# Designing a minibinder for a bacterial bAvd-like protein

The target, a bacterial bAvd-like domain-containing protein: MDEEVEVAAGAVLTGFQLALEFQQAVGERELEARMAALRKADFALSRLRLYLRLAHQWRWLNTGQYEHVSGLVAEIGRLLGGWLKQTAK

The starting design, an 80-residue minibinder: SDEDEIIAEILILAIKAILSIMDSIADNIPEGDDEAAKFIKKIIKKAKKELKKELKKSIKKSKGKTKAQKKINKELKKLL

Folding the sequences together gives this model.
């Protein structure tokens, strides 16, 4: 599979994984299981940022599309990061 | 709870992000029938199908249990 195709697929699949992890966290009542889902989401978020940068480099995203999605990802990161820090106390 | 509402808001943002990613990549698929274009179209089609399936299950299972779940269902219906 070509490197550029792998980047496009990675962005889509990682984005899907991110949504599934948050969906799991919404439904989870036990703190440890919820934290596990949110930590997986945090890891997926880091990977997604990498895939989005590469996707932009390979022109799978134009600059406007990249900025729009990056803005959404940044807001997710701020909210998730805040939640993880508060819970760790 | 406030915590549940924050996680619900993040979920809605994540769904918006993945939909935007899929639509943007689909816009930029090269013209033609080469194997790379077919593969990307297949992945996007499958990911959209699975996402809609999971969201419809979430909406169907929620009977207005929590304020967060009601907010999720309202926003998901707009996105579908």
């Amino acid at each position: 599979m070509d490197e550029e195709v792998e980047v496009a697929a990675g962005a889509v699949l990682t984005g899907f994984q991110l949504a599934l992890e948050f969906q799991q966290a919404v439904g989870e009542r036990e703190l440890e299981a919820r934290m596990a889902a949110l930590r997986k989401a945090d890891f997926a978020l880091s990977r997604l940022r990498l895939y989005l940068r590469l996707a932009h480099q390979w022109r799978w995203l134009n600059t406007g599309q990249y900025e729009h999605v990056s803005g959404l990802v940044a807001e997710i990161g701020r909210l998730l990061g805040g939640w993880l820090k508060q819970t760790a106390k | 709870s406030d915590e549940d509402e924050i996680i619900a808001e993040i979920l809605i943002l994540a769904i918006k992000a993945i939909l935007s990613i899929m639509d943007s990549i689909a816009d930029n698929i090269p013209e033609g029938d080469d194997e790379a274009a077919k593969f990307i179209k297949k992945i996007i089609k499958k990911a959209k199908k699975e996402l809609k399936k999971e969201l419809k299950k979430s909406i169907k299972k929620s009977k207005g249990k929590t304020k967060a779940q009601k907010k999720i269902n309202k926003e998901l219906k707009k996105l579908l």

The site is largely helical and nonpolar. The binder's first helix runs from the target's Arg34 and Trp83, past Phe22, Ile76 and Leu72, to Gln65 and the loop residue Trp60. Its second helix covers the target's Val5, Val12 and Phe16.

All structures and binding effects described here are computed predictions, not laboratory measurements. Each round makes substitutions in the reference, the best binder design so far, which is initially the starting design.

Round 1. For the p.Leu13Phe variant, predicted binding deteriorates sharply. The binder's Leu13 rests against the target's Glu75 and Ile76, whereas the variant yields no reliable model of the complex. Phenylalanine is also hydrophobic, so the likely difficulty is fitting a broad, rigid ring there.

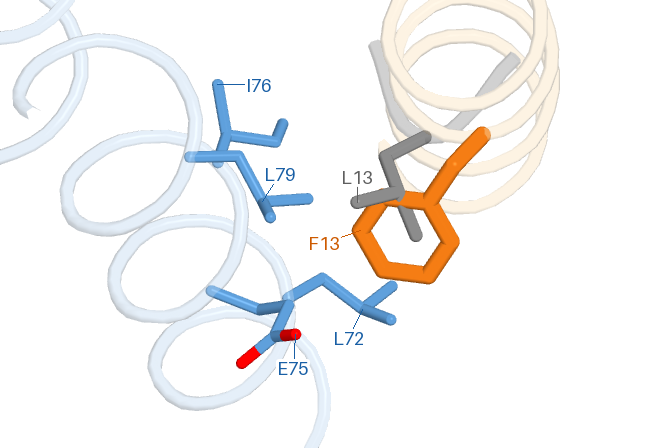
The p.Leu13Phe substitution beside target Leu72, Glu75, Ile76 and Leu79, with the old side chain gray, the new one orange and target residues blue. Throughout, dashed lines are the polar contacts of just the one model drawn; the text counts only contacts that most of the models share.

Round 2. The pair p.Leu13His and p.Lys16His is predicted to be highly unfavorable for binding, and again the binder cannot be placed with confidence. Its Lys16 only grazes target Leu72, so suspicion falls on the polar ring replacing Leu13, although the two effects cannot be separated.

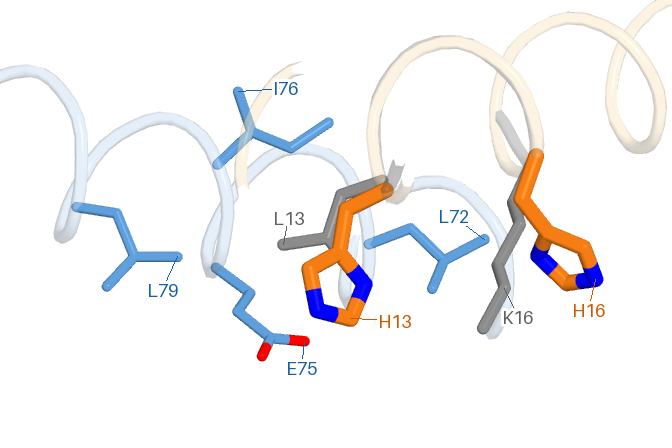
The p.Leu13His and p.Lys16His substitutions near target Leu72, Glu75, Ile76 and Leu79.

Round 3. As I read the prediction, p.Leu13Arg with p.Asn28Arg is a large loss for binding. In the reference, the binder's Asn28 lies against target Trp60 and hydrogen-bonds to its backbone and to Gln65. The variant has no dependable pose. A long, charged arginine might disrupt either these short-range bonds or the packing at binder position 13.

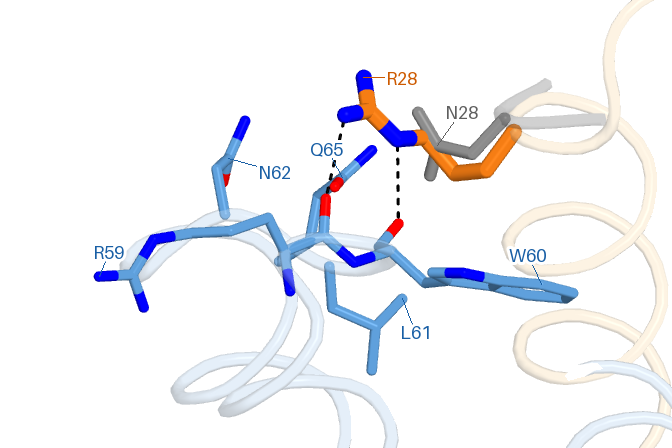
The p.Asn28Arg substitution beside target Arg59, Trp60, Leu61, Asn62 and Gln65.

Round 4. Next comes p.Ile10Val with p.Ile25Ala, whose computed binding is far weaker than that of the reference. The binder's Ile10 nestles among target Phe22, Ile76, Leu79 and Leu80, while its Ile25 meets target Ala8 and Trp60. No trustworthy complex emerges. Both substitutions remove nonpolar carbon, plausibly leaving gaps at two separate patches.

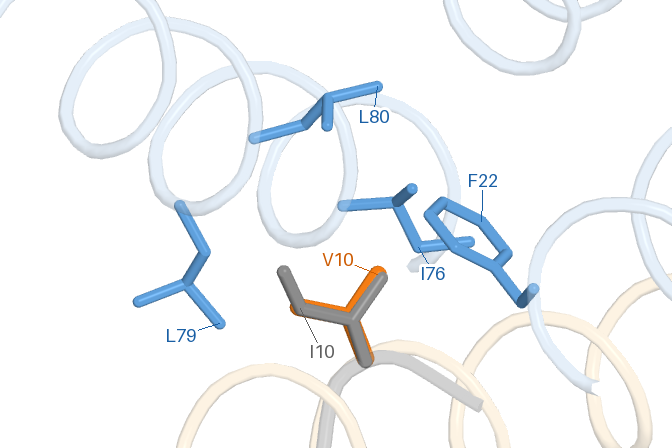
The p.Ile10Val substitution among target Phe22, Ile76, Leu79 and Leu80.

Round 5. The variant with p.Glu9Arg and p.Ala14Ser, modelled with the target, is seemingly a stronger binder. Where the binder's Glu9 only brushed target Leu79, Arg9 lies along it and forms a salt bridge with target Glu75. Ser14 keeps alanine's contacts with target Leu18, Ala19 and Phe22. Elsewhere, binder Asp4 loses its salt bridge to target Arg34, and binder Ile7 leaves target Ala25. Placing a positive charge beside Glu75 is an attractive explanation, but neither substitution is tested alone. Both enter the reference.

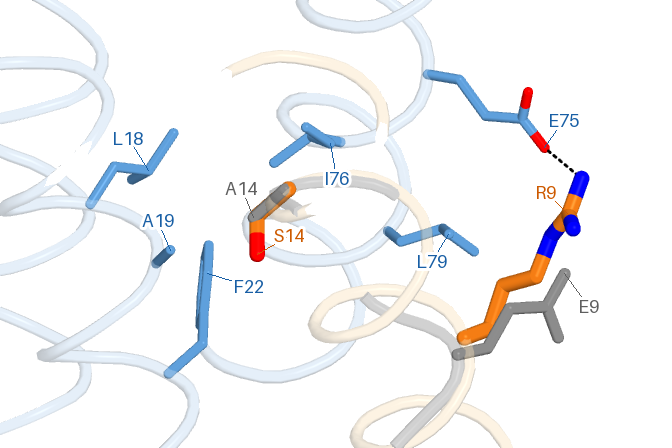
The p.Ala14Ser and p.Glu9Arg substitutions with target Leu18, Ala19, Phe22, Glu75, Ile76 and Leu79.

Round 6. Relative to the new reference, p.Ile7Ala is predicted to bind better. The binder's Ile7 touches target Val26, Arg34 and Trp83, while alanine keeps only Trp83, and binder Ser14 also parts from target Leu18. These losses do not explain the gain, though alanine's strong helix preference or relief of crowding might. The substitution is carried forward.

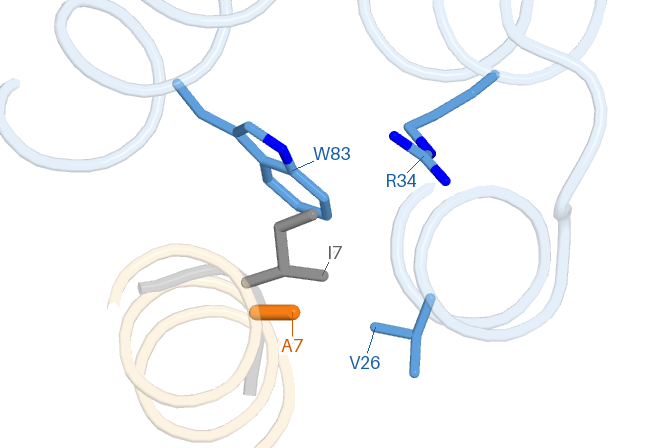
The p.Ile7Ala substitution near target Val26, Arg34 and Trp83.

Round 7. With p.Ser14Phe, predicted binding falls steeply. The binder's Ser14 sits against target Ala19 and Phe22, and with phenylalanine the pose becomes uncertain. Since alanine and serine both fit, the helices probably approach too closely here to admit a ring.

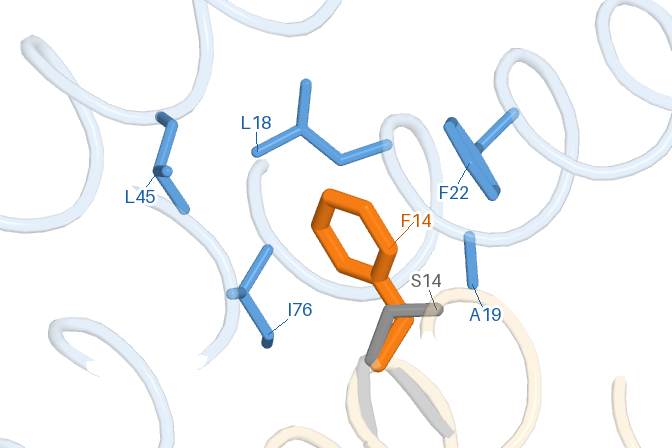
The p.Ser14Phe substitution amid target Leu18, Ala19, Phe22, Leu45 and Ile76.

Round 8. The substitution p.Ser24Ala is computed to be neutral for binding. Either side chain at this binder position rests against target Gln65, which suggests that the hydroxyl contributes little. The reference keeps serine.

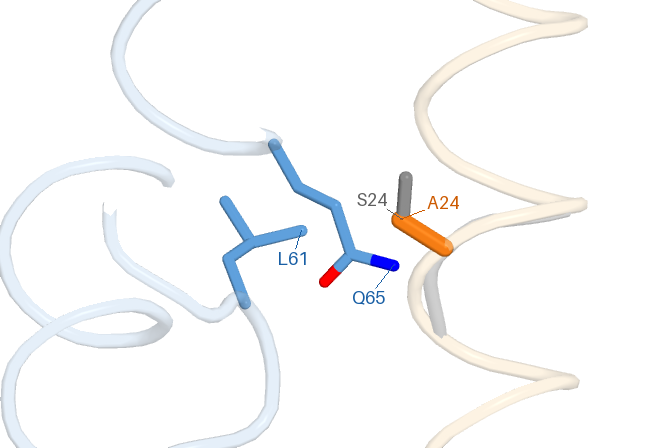
The p.Ser24Ala substitution beside target Leu61 and Gln65.

Round 9. I read p.Ile29Val with p.Ala36Trp as a predicted loss for binding. Binder loop position 29 skims target Trp60 with either residue. On the second helix, Ala36 scarcely reaches target Val5, whereas Trp36 presses against both Val5 and Trp60. However, binder Pro30 and Ile40 lose Trp60, and Ile40 also loses target Ala8. The large ring may be displacing existing packing, though the valine could share responsibility.

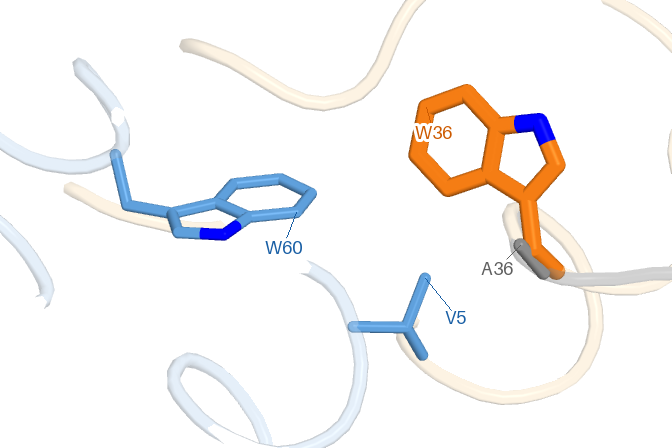
The p.Ala36Trp substitution beside target Val5 and Trp60.

Round 10. For p.Asn28Ser, the expected binding is weaker than that of the reference. Serine preserves the contact and backbone hydrogen bond with target Trp60, but not the bond to target Gln65. Binder Pro30 and Ile40 also leave Trp60, with Ile40 picking up target Ala9. Asparagine's amide apparently has the reach to bridge two partners that serine cannot span.

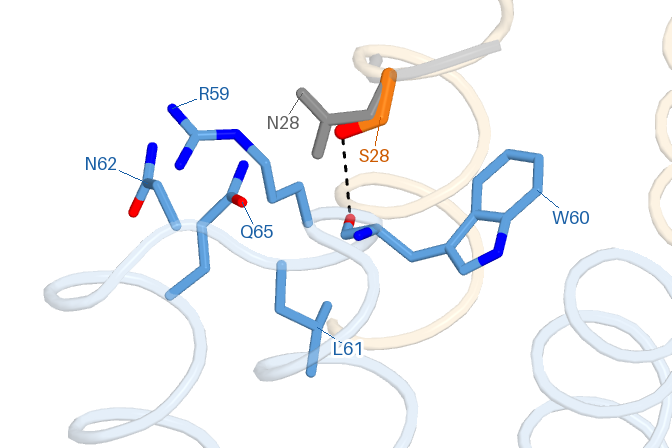
The p.Asn28Ser substitution beside target Arg59, Trp60, Leu61, Asn62 and Gln65.

Round 11. Modelled with the target, the variant with p.Leu11Ile and p.Ala47Ile seems no different as a binder. Its Ile11 meets the same target residues as leucine: Phe22, Gln23 and Val26. Its Ile47 settles onto target Val12, Leu13 and Phe16, which alanine hardly reached, while a backbone hydrogen bond between binder Glu54 and target Gln23 disappears. The added packing brings no net predicted benefit, and neither substitution is kept.

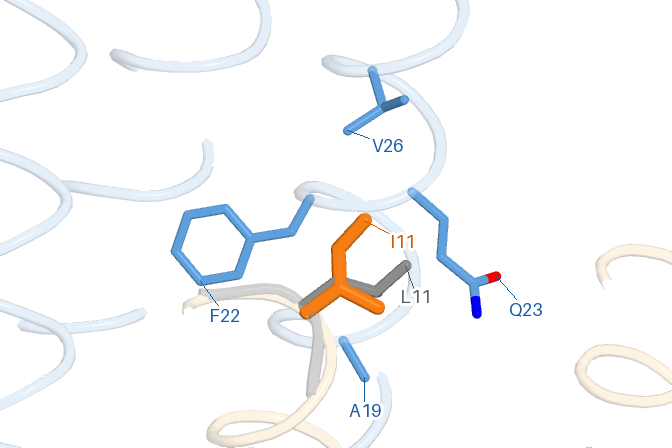
The p.Leu11Ile substitution near target Ala19, Phe22, Gln23 and Val26.

Round 12. Compared with the reference, the combination of p.Leu13Arg, p.Ala36Leu and p.Ile43Ala probably binds far worse. No credible pose is obtained. Alanine shortens the binder side chain covering target Val12 and Leu13, and leucine adds bulk near target Val5. Arginine might seem a natural partner for target Glu75, but it also replaces a nonpolar neighbor of Ile76. Every replacement of binder Leu13 so far accompanies a large predicted loss, although only phenylalanine is tested alone.

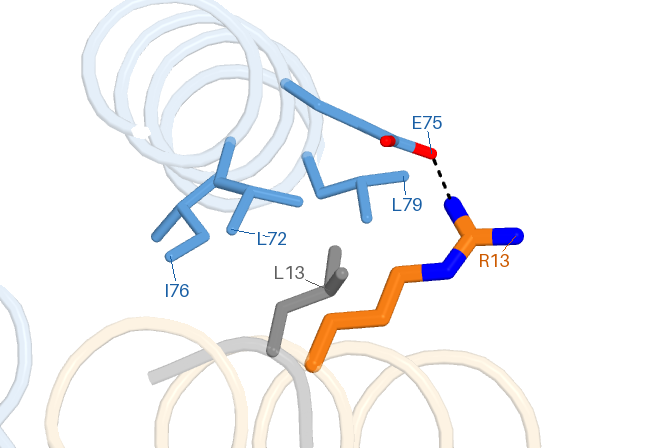
The p.Leu13Arg substitution beside target Leu72, Glu75, Ile76 and Leu79.

Round 13. For the variant with p.Ala17Leu and p.Ile43Leu, binding probably improves. The binder's Ala17 touches only target Leu72, but Leu17 also reaches Leu48, Val69, Val73 and Ile76. Binder Leu43 retains target Val12 and Leu13 and adds Ala9. Meanwhile, binder Ile21 loses target Val69 and Ile40 loses target Trp60. Filling the hydrophobic pocket at position 17 is a plausible cause, though the credit belongs to the pair. Both join the reference.

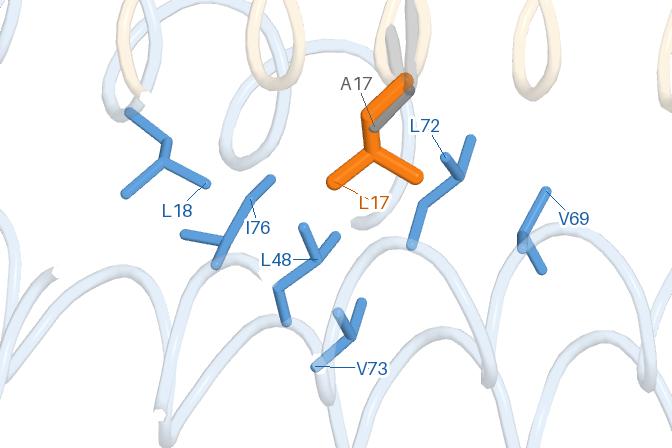
The p.Ala17Leu substitution among target Leu18, Leu48, Val69, Leu72, Val73 and Ile76.

Round 14. Together, p.Ile21Tyr and p.Leu51Lys are strongly unfavorable for predicted binding. The binder's Ile21 packs among target Ala11, Val12, Leu48 and Leu52. Tyrosine gives up Val12 and hydrogen-bonds to the target backbone at Ala11 and Gly15. Binder Lys51 still touches target Phe16, but brings a charge to it. Despite some new packing elsewhere, binder Leu11 loses target Phe22 and Val26, and Ile25 loses target Ala8. The ring may be prying the first helix out of position, at a cost that new hydrogen bonds do not repay.

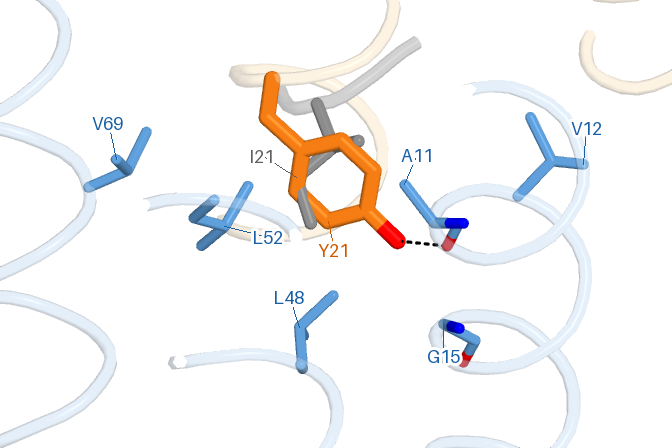
The p.Ile21Tyr substitution among target Ala11, Val12, Gly15, Leu48, Leu52 and Val69.

Round 15. To my eye, the model makes p.Leu11Gln a non-event for binding. Glutamine keeps target Val26 but releases Phe22 and Gln23, and binder Glu54 trades its backbone hydrogen bond with Gln23 for another hydrogen bond to that residue. Leucine, isoleucine and glutamine all appear acceptable, as expected at an interface edge. The reference is unchanged.

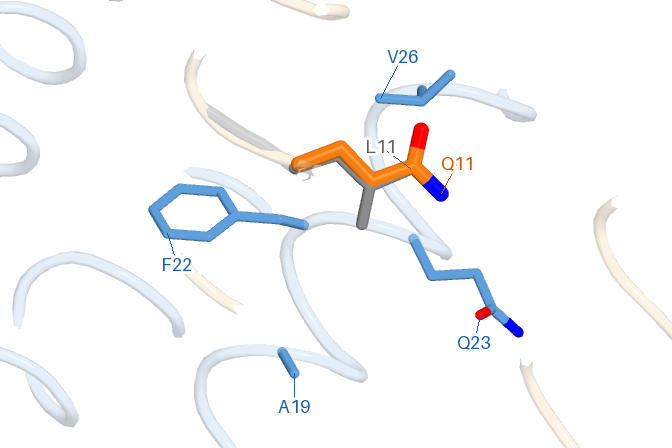
The p.Leu11Gln substitution near target Ala19, Phe22, Gln23 and Val26.

Round 16. Here p.Leu11Gln is combined with p.Ile18Ala and p.Glu54Val, and computed binding is stronger than that of the reference. Binder Gln11 again keeps only target Val26. Ala18 barely reaches target Gly15 and Phe16 and gives up Val12, all of which isoleucine covered. Val54 spreads over target Phe16, Leu20 and Gln23, whereas glutamate touched Leu20 and had a backbone hydrogen bond with Gln23. Binder Ile44 takes up target Val12 as Ile21 leaves it, Ile40 regains target Trp60, and Lys57 meets target Gln23. Since p.Leu11Gln alone is neutral, the gain probably involves the other two, perhaps by letting the second helix settle closer. All three are carried forward.

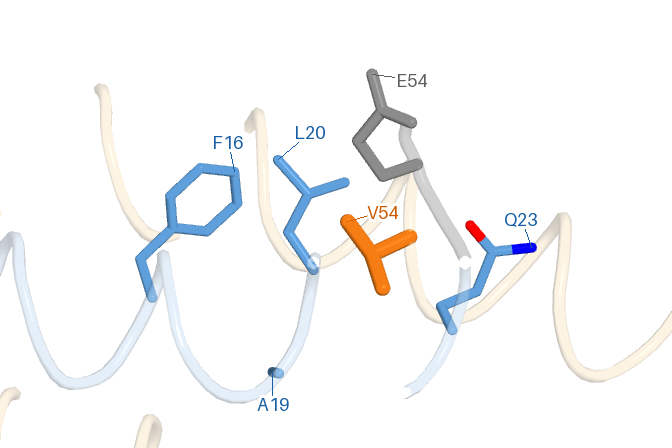
The p.Glu54Val substitution beside target Phe16, Ala19, Leu20 and Gln23.

Round 17. The variant with p.Ile15Ser and p.Ile40Leu appears, in the model, to bind about as well as the reference. Binder position 15 remains peripheral, and Leu40 adds target Ala8 and Ala9 to Val5 and Trp60. Binder Gln11 gains a hydrogen bond to target Gln23, and Ile21 regains target Val69. However, binder Met22 and Leu43 leave target Val12, and Val54 leaves target Phe16. The gains and losses may cancel, and neither substitution is kept.

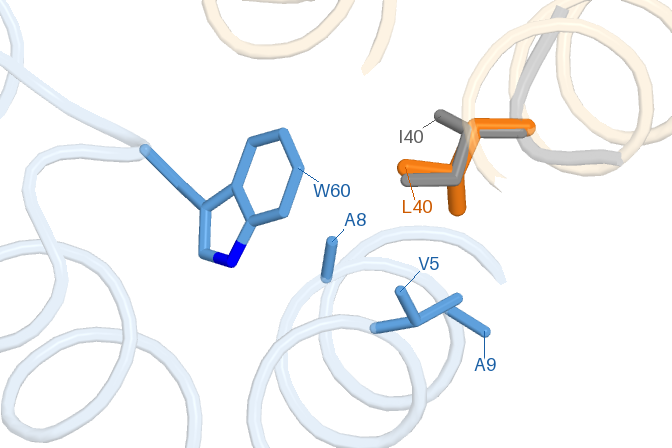
The p.Ile40Leu substitution near target Val5, Ala8, Ala9 and Trp60.

Round 18. Relative to the reference, p.Ile6Arg probably binds about the same. Arginine keeps isoleucine's contacts with target Leu79 and Trp83, adds Gly82 and hydrogen-bonds to Gln86. Binder Val54 and Ser58 gain hydrogen bonds with target Gln23, while Val54 loses target Leu20. Such bonds may be worth little where water competes for them. The reference keeps isoleucine.

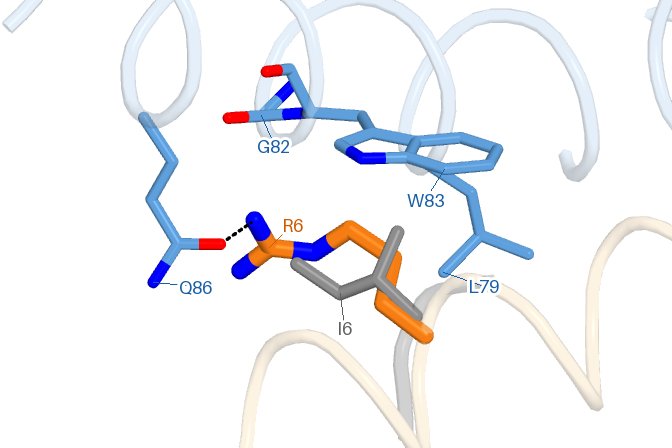
The p.Ile6Arg substitution beside target Leu79, Gly82, Trp83 and Gln86.

The best design overall is that of round 16, which has a confidently modelled interface and is predicted to bind far better than the start. It carries p.Ile7Ala, p.Glu9Arg, p.Leu11Gln, p.Ala14Ser, p.Ala17Leu, p.Ile18Ala, p.Ile43Leu and p.Glu54Val.

Its sequence is: SDEDEIAARIQILSIKLALSIMDSIADNIPEGDDEAAKFIKKLIKKAKKELKKVLKKSIKKSKGKTKAQKKINKELKKLL

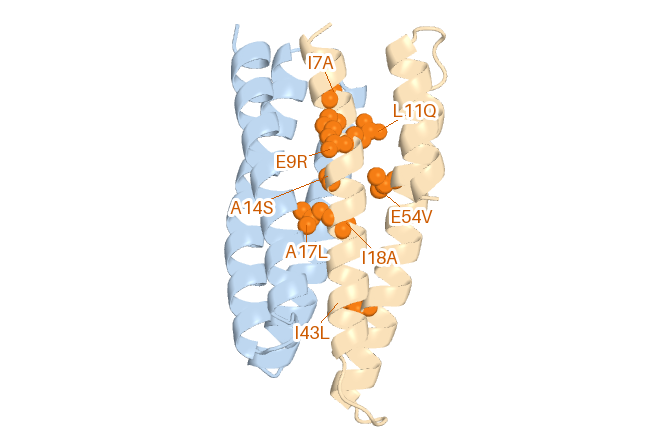
The whole final complex, with the target pale blue, the binder pale orange and side chains that differ from the start as orange spheres.

For this target, the predictions favor an aliphatic stripe along the binder's first helix: Ile10, Leu13, Leu17, Ile21 and Ile25, covering the target from Leu80 and Ile76 through Leu48 to Trp60. They favor small residues at binder positions 7 and 14, and accommodate one at 18. Polar partners complete the fit, with binder Glu3 at target Arg34, Arg9 at target Glu75, and Asn28 bridging the target's Trp60 backbone and Gln65. On the second helix, the preferred design places nonpolar Ile40, Leu43, Leu51 and Val54 over target Val5, Val12, Phe16 and Leu20. Binder positions 6, 11, 15 and 24 appear more permissive.

The predictions disfavor phenylalanine at binder positions 13 and 14, and serine at 28. With less certainty, because these changes come in combinations, they also disfavor histidine or arginine at 13, large rings at 21 and 36, and shortening Ile10 and Ile25 together.